Nanobody variants against a putative gamma-glutamylcyclotransferase

A tryptophan, followed in the chain by two acidic residues and a hydrophobic loop, marked the site studied on this putative gamma-glutamylcyclotransferase from Prolixibacteraceae. Every structure and binding outcome described here was computed, and none was measured.

Target sequence: MADPWLFSYGTLSEPEYIQRLLKRLPAYKPGSLEGYGLYQHPGNGYLFVKPQLGSRVEGQLFRVSWRELELIDCWEDVPLYQRELLRIQTGPGQWVEAFVYTQKASNGVPATSENLKRRQEILNDLDSFLESMRRGGFFK

Starting nanobody: QLQLVESGGGLVQAGGSMRLSCAASRNFFFKEMGWHRQAPGKQRELVAKIENERTDYADSVKGRFTISRDNTKNTVYLQMNSLKVEDTAVYYCAARGFKYSESYWGQGTQVTVSS

A model of the two together, with the target as the first chain:
């Protein structure tokens, strides 16, 4: 079974952060999600997307393994976020199917693609998450 | 669907002990887990919380209550010793993921301390 594409639009769209999470830098390229809007959670500063007619979200496509996608599910708070298979535009008339984490039932304010958390806060969150996953036996 | 399920509540005499448990319904790793309580006519208050090795307790329970966590079972525990009548409340399990400030809440379990 071929490795999936992940479309990321927030923290994990930055190569440094996804590299910290996965302990490698997957192959990546830019892409766009049509028909979705970008929003920000007021309490934690992390981004999410939900359907919004006439909008588009810029982000990064990453070629990840299925095991890595399981780890990303935990980081993305599945099932609070839904993981959907959606079409991502990679160029004029060019599309790939990719997994996208979405959240249809959340209140937020419209946002840009830029994270509001400071770099060190994000790295600390990633390190804390990885330690929790290690203590929980995910990496046996 | 992710669910938090409390257990271990009930009736206990003052001075006694009780252990509460809260388990998540699937393999979901929380940044922070904890316990809140709500006595009749009062606002819900934090009792204890745990994030990795860090614990935090309400002043009213320090030295009497201990929070612990088993990440392999996605379970948080509250050991309550030297119980007082004023500890009578509904105890709610709470958990927070890495991306959200919003907590997931259990339905609550009643703890009643009789004199």
């Amino acid at each position: 079974m071929a490795d999936p594409w992940l479309f990321s639009y927030g923290t994990l769209s930055e190569p440094e952060y996804i590299q910290r999470l996965l302990k490698r830098l997957p192959a990546y390229k830019p892409g766009s999600l049509e028909g979705y809007g970008l929003y920000q959670h007021p309490g934690n500063g992390y981004l999410f997307v939900k359907p919004q007619l006439g909008s588009r979200v810029e982000g990064q496509l990453f070629r990840v393994s299925w095991r890595e996608l399981e780890l990303i599910d935990c980081w993305e708070d599945v099932p609070l976020y839904q993981r959907e298979l959606l079409r991502i535009q990679t160029g004029p008339g060019q599309w790939v199917e990719a997994f996208v984490y979405t959240q249809k039932a959340s209140n937020g304010v419209p946002a840009t693609s830029e994270n509001l958390k400071r770099r060190q806060e994000i790295l600390n969150d990633l390190d804390s998450f990885l330690e929790s996953m290690r203590r929980g036996g995910f990496f046996k | 669907q992710l669910q938090l399920v409390e257990s271990g509540g009930g009736l206990v005499q003052a001075g006694g002990s009780m252990r509460l448990s809260c388990a998540a319904s699937r393999n979901f790793f929380f940044k922070e887990m904890g316990w809140h309580r709500q006595a009749p006519g009062k606002q819900r208050e934090l009792v204890a919380k745990i994030e990795n090795e860090r614990t935090d307790y309400a002043d009213s329970v320090k030295g009497r209550f201990t929070i612990s966590r088993d990440n392999t079972k996605n379970t948080v525990y509250l050991q309550m010793n030297s119980l007082k009548v004023e500890d009578t409340a509904v105890y709610y399990c709470a958990a927070r993921g890495f991306k959200y400030s919003e907590s997931y809440w259990g339905q609550g379990t009643q703890v009643t301390v009789s004199s």

Residues were numbered sequentially along each chain, without an antibody numbering scheme. In the starting model, the binder's CDR3 lay against the target's tryptophan, W75. CDR1 reached both the neighboring loop and the target helix spanning D125 to G136, and CDR2 met the same helix. Each mutant was made from and compared with the template, meaning the best design so far.

1. The mutation F98→P replaced a CDR3 ring that rested against the target's W75, S128, F129 and S132. The mutant was predicted to bind worse. No reliable pose emerged, but proline probably left much of that aromatic surface uncovered while also constraining the backbone.

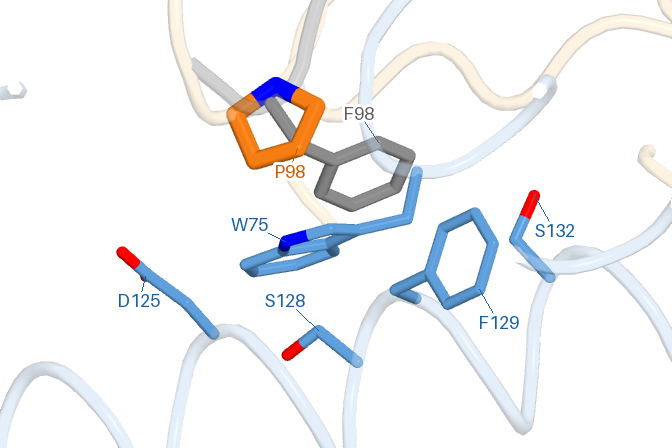
Binder mutation F98→P, with the old side chain gray, the new one orange, and target residues including W75 and F129 blue. Throughout, dashed lines are the polar contacts of just the one model drawn; the description keeps to bonds found in a majority of the models.

2. K99→F removed a CDR3 lysine that lay against the target's Y46, formed a salt bridge with E76 and made a backbone hydrogen bond to N44. The calculation disfavored it. Its contacts could not be assigned, though a phenyl ring offered no charge to pair with E76, a likely cost.

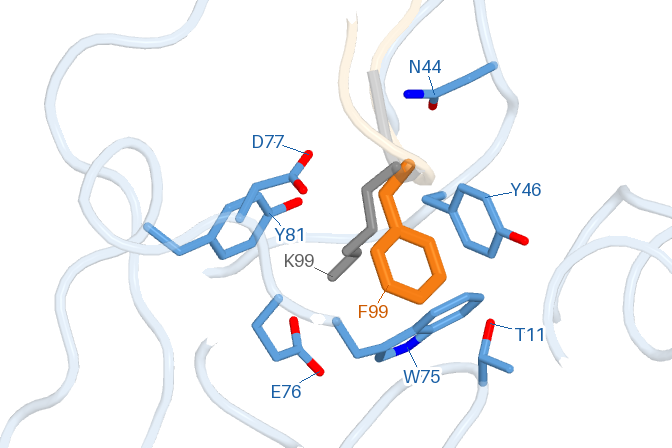
K99→F laid onto the template's pose, near target N44, Y46 and E76.

3. K99→R exchanged the same lysine, the partner of target E76, for arginine. Predicted binding was about the same, and lysine stayed. The pose was uncertain, but the contrast with phenylalanine suggested that positive charge suited this acidic patch.

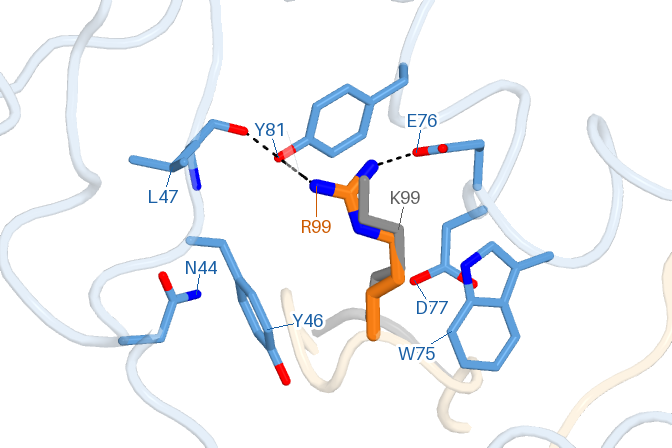
K99→R among target Y46, W75, E76 and D77.

4. F98→L and S101→P were combined in CDR3, altering the ring on target W75 and F129 and a serine that only grazed target N44. The calculation showed no preference, so neither was kept. Without a dependable pose, two harmless mutations could not be told from two that cancelled.

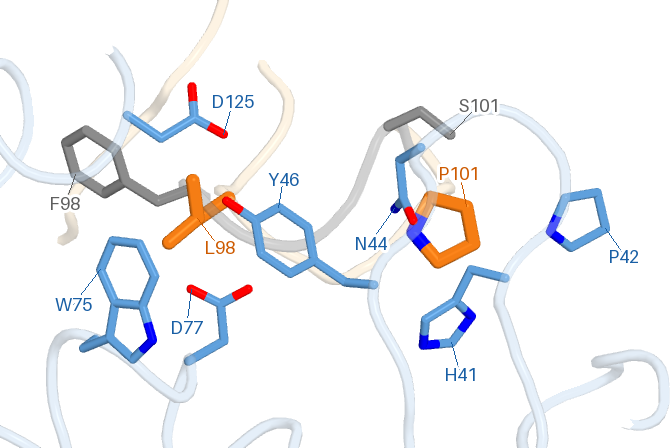
F98→L and S101→P, with target H41, N44 and W75.

5. E53→M in CDR2 came with S101→D and Y104→P in CDR3. The glutamate had paired with target R135, the serine had brushed N44, and the tyrosine had covered L80. This mutant was disfavored. It could not be placed reliably; lost cover on L80 or a distorted CDR3 was plausible, but no single mutation could be blamed.

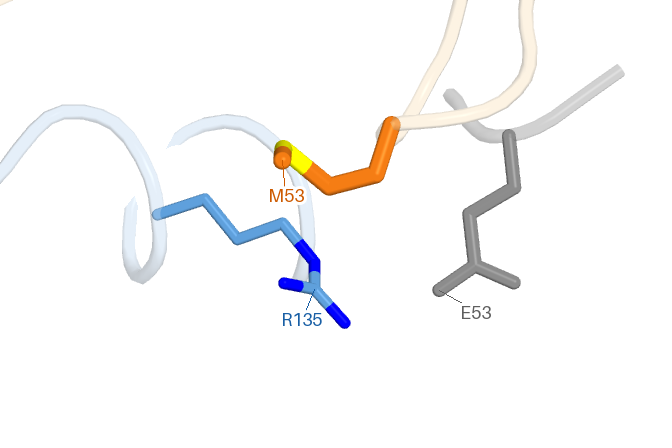
E53→M beside target R135.

6. F28→D and K31→R in CDR1 accompanied K99→S. On the target, the phenylalanine had touched D77 and V78, while the lysines had paired with D125 and E76, respectively. Binding was predicted to be worse. The geometry remained unresolved, but adding an acid near D77 and removing the charge opposite E76 could each have hurt.

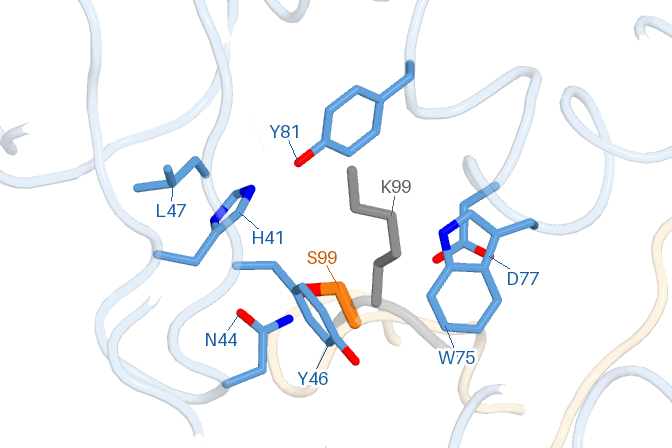
K99→S laid onto the template's pose, near target N44, Y46 and W75.

7. S101→P alone replaced the serine at the edge of target N44. The calculation favored this mutant, which became the template. The proline settled against target H41 and may have stiffened CDR3 in a useful shape. Binder E51 and N52 gained hydrogen bonds to target S128, and N52 also met E131, while binder L2 and F29 lost touch with P79 and G136, respectively. In hindsight, leucine at position 98 had probably offset the proline's benefit in mutant 4.

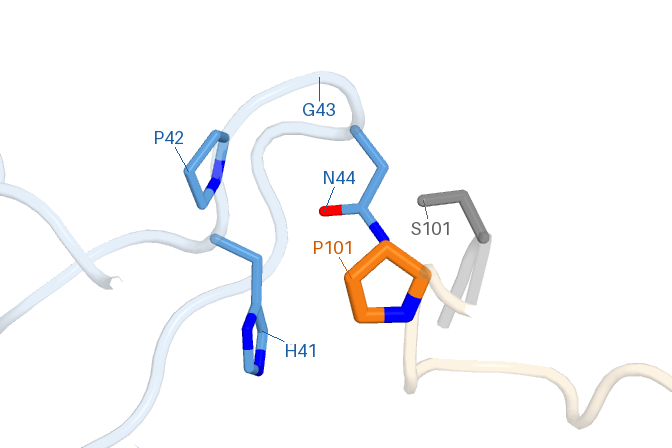
S101→P beside target H41, P42, G43 and N44.

8. E53→N put a neutral amide in place of the CDR2 acid that paired with target R135. Predicted binding hardly moved, and the template stood. Asparagine formed a hydrogen bond with the same arginine, apparently an adequate substitute for the salt bridge.

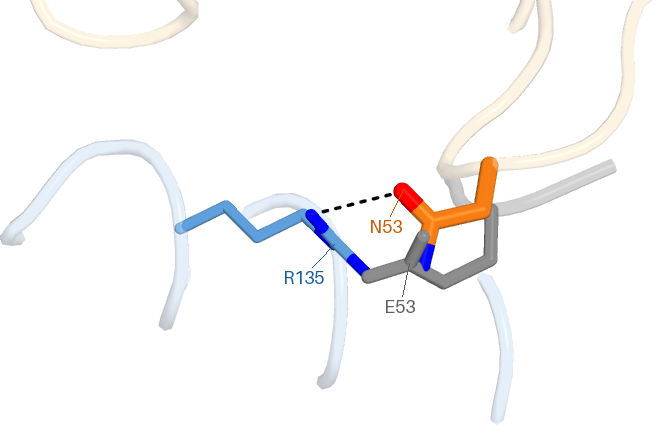
E53→N beside target R135.

9. F98→V altered the residue that, in this template, leaned on target W75, S128 and F129 and made a backbone hydrogen bond to D77. The mutant was predicted to bind worse. No trustworthy pose was found; a short, branched side chain presumably could not reach as far as the ring.

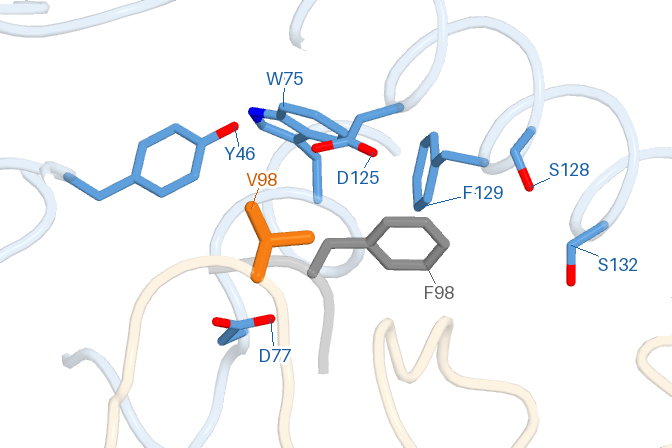
F98→V with target W75, D77, S128 and F129.

10. F28→Y and F98→Y each added a hydroxyl, the first to the ring lying along target D77 to L80, the second to the ring on W75, S128 and F129. The pair was predicted to bind better, and both entered the template. Binder Y98 kept that packing, reached target D125, and formed hydrogen bonds to S128 and to the backbone of S128 and F129. Binder Y28 no longer touched L80. The new bonds made Y98 the likelier contributor, although neither mutation was tested alone.

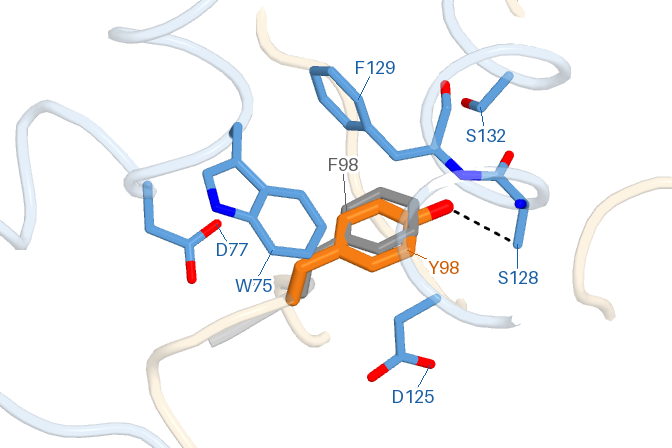
F98→Y with target W75, D125, S128 and F129.

11. Y98→H put a smaller, more polar ring where tyrosine had bridged target W75 and the helix around S128. The calculation strongly disfavored it. With no reliable structure to inspect, the likely explanation was that histidine could neither fill the space nor reach the hydroxyl's partners.

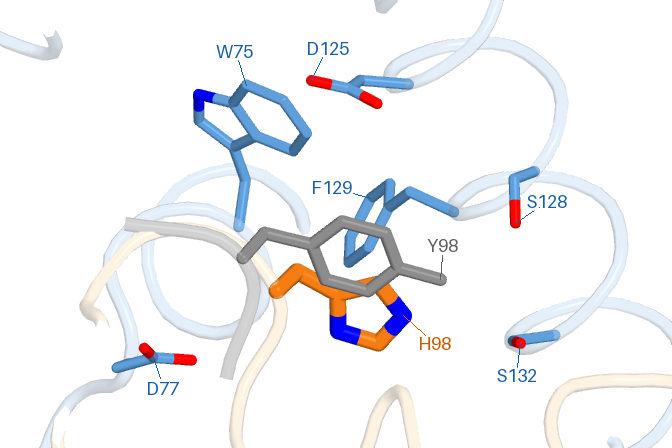
Y98→H with target W75, S128, F129 and S132.

12. F29→M and F30→M in CDR1 were joined by G97→D in CDR3. F29 had rested on target C74 and M133, whereas F30 and G97 had only skimmed S132 and D77, respectively. Predicted binding was far worse. The pose was undetermined and the cause could not be isolated, but aspartate might have repelled D77 or strained a turn that needed glycine.

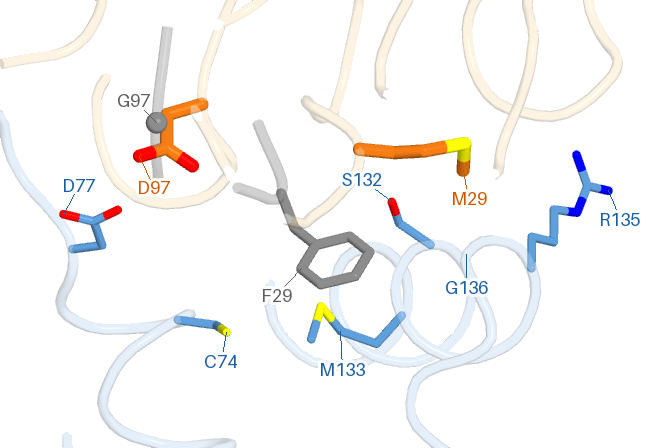
F29→M and G97→D, with target C74, D77 and M133.

13. Y28→F, F29→R and K31→G reworked CDR1, where the old residues had met the target's D77 to P79 stretch, C74 and M133, and D125, in that order. This mutant was heavily disfavored. It gave no credible pose. Placing a charge against the nonpolar M133 and deleting the salt bridge to D125 were both plausible costs.

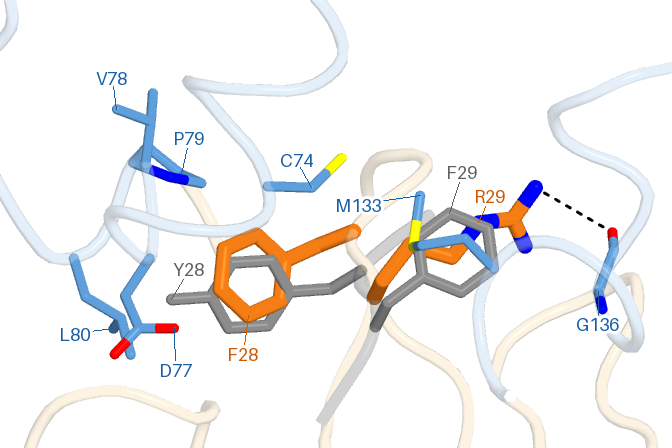
F29→R and Y28→F, with target C74, V78, P79 and M133.

14. Y104→I swapped the CDR3 ring on target L80 for a branched aliphatic side chain. The mutant was predicted to bind about as well as the template and was not retained. Isoleucine still covered L80, suggesting that this contact needed no ring. Binder L2 and Y100 gained contact with target L80 and Y81, respectively, while binder Y98 drew away from D125.

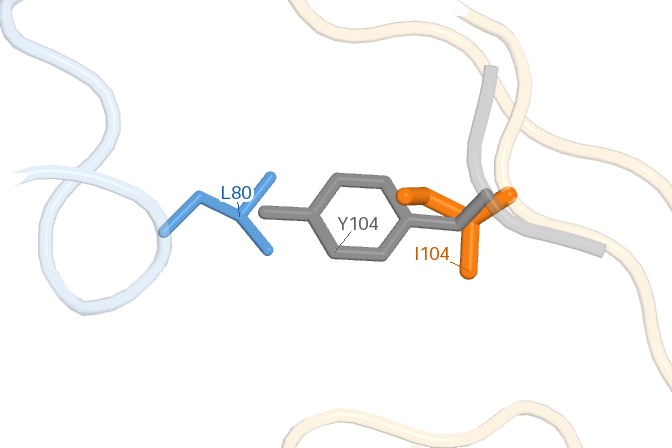
Y104→I beside target L80.

15. E53→R reversed the charge facing target R135. The calculation neither favored nor disfavored it, and glutamate remained. The new arginine formed a salt bridge with target E131 but sat close to R135, so attraction and repulsion may have balanced.

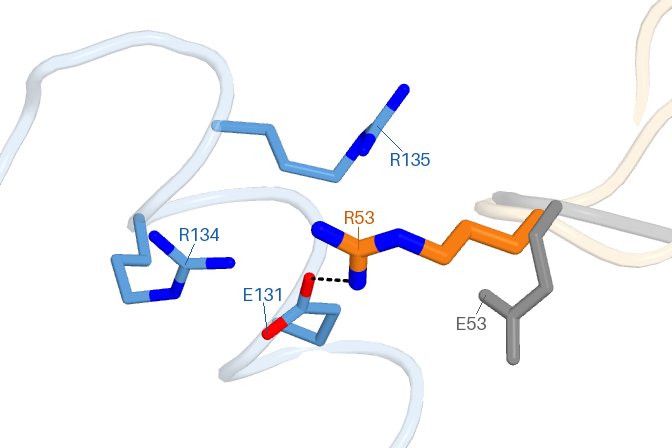
E53→R with target E131, R134 and R135.

16. Y28→F, F29→M and Y104→I changed the residues lying on target D77 to P79, on C74 and M133, and on L80, respectively. The mutant was predicted to bind far better and became the template. Binder F28 extended its contact to L80, which I104 and L2 also touched, and M29 fitted against target F129, S132 and M133. Target S132 gained hydrogen bonds from binder N52 and Y98 and lost its bond to binder N71. Flexible methionine may have let the nanobody seat better on the helix. Credit still belonged to the combination, since Y104→I alone had been neutral and the other mutations had each appeared in a strongly disfavored mutant.

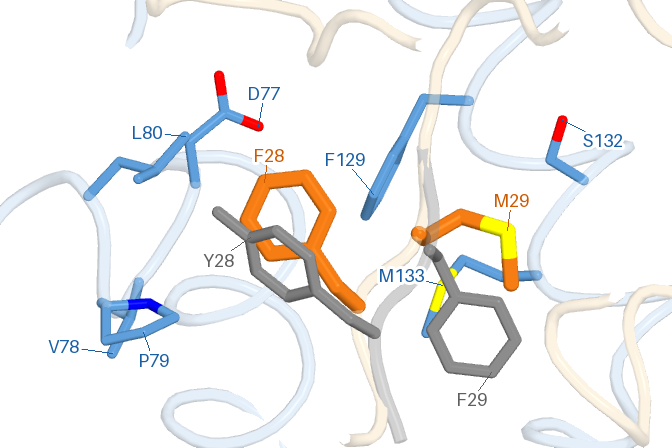
Y28→F and F29→M, with target V78, P79, L80, F129 and M133.

Mutant 16 was the best design overall, with a confidently modelled interface and far better predicted binding than the start. It carried F29→M, F98→Y, S101→P and Y104→I, position 28 having returned to phenylalanine.

Final nanobody: QLQLVESGGGLVQAGGSMRLSCAASRNFMFKEMGWHRQAPGKQRELVAKIENERTDYADSVKGRFTISRDNTKNTVYLQMNSLKVEDTAVYYCAARGYKYPESIWGQGTQVTVSS

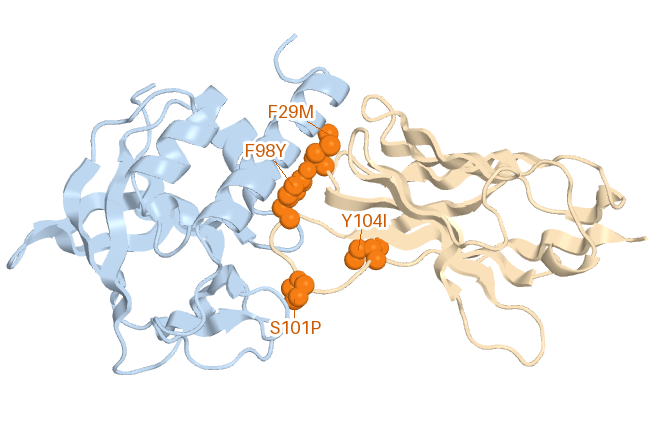
The whole final complex, with the target pale blue, the binder pale orange, and side chains that differ from the start as orange spheres.

Against this target, the predictions favored an interface centered on CDR3. Binder position 98 called for a large aromatic side chain against target W75 and F129, with tyrosine adding hydrogen bonds to the helix. Position 99 suited a positive charge opposite target E76, and position 101 a proline against H41. Around this core, the favored design placed nonpolar side chains on nonpolar surfaces: binder F28 and I104 on the loop bearing L80, and M29 on F129 and M133. It also kept binder K31 paired with D125, and E51 and N52 hydrogen-bonded to S128. Position 53 was permissive, accepting acidic, neutral polar and basic residues.

The predictions argued against proline, valine or histidine at binder position 98 and against losing the charge at 99. Less certainly, because the evidence came from combined mutations, they disfavored acids near target D77, arginine at binder position 29, glycine at 31 and proline at 104.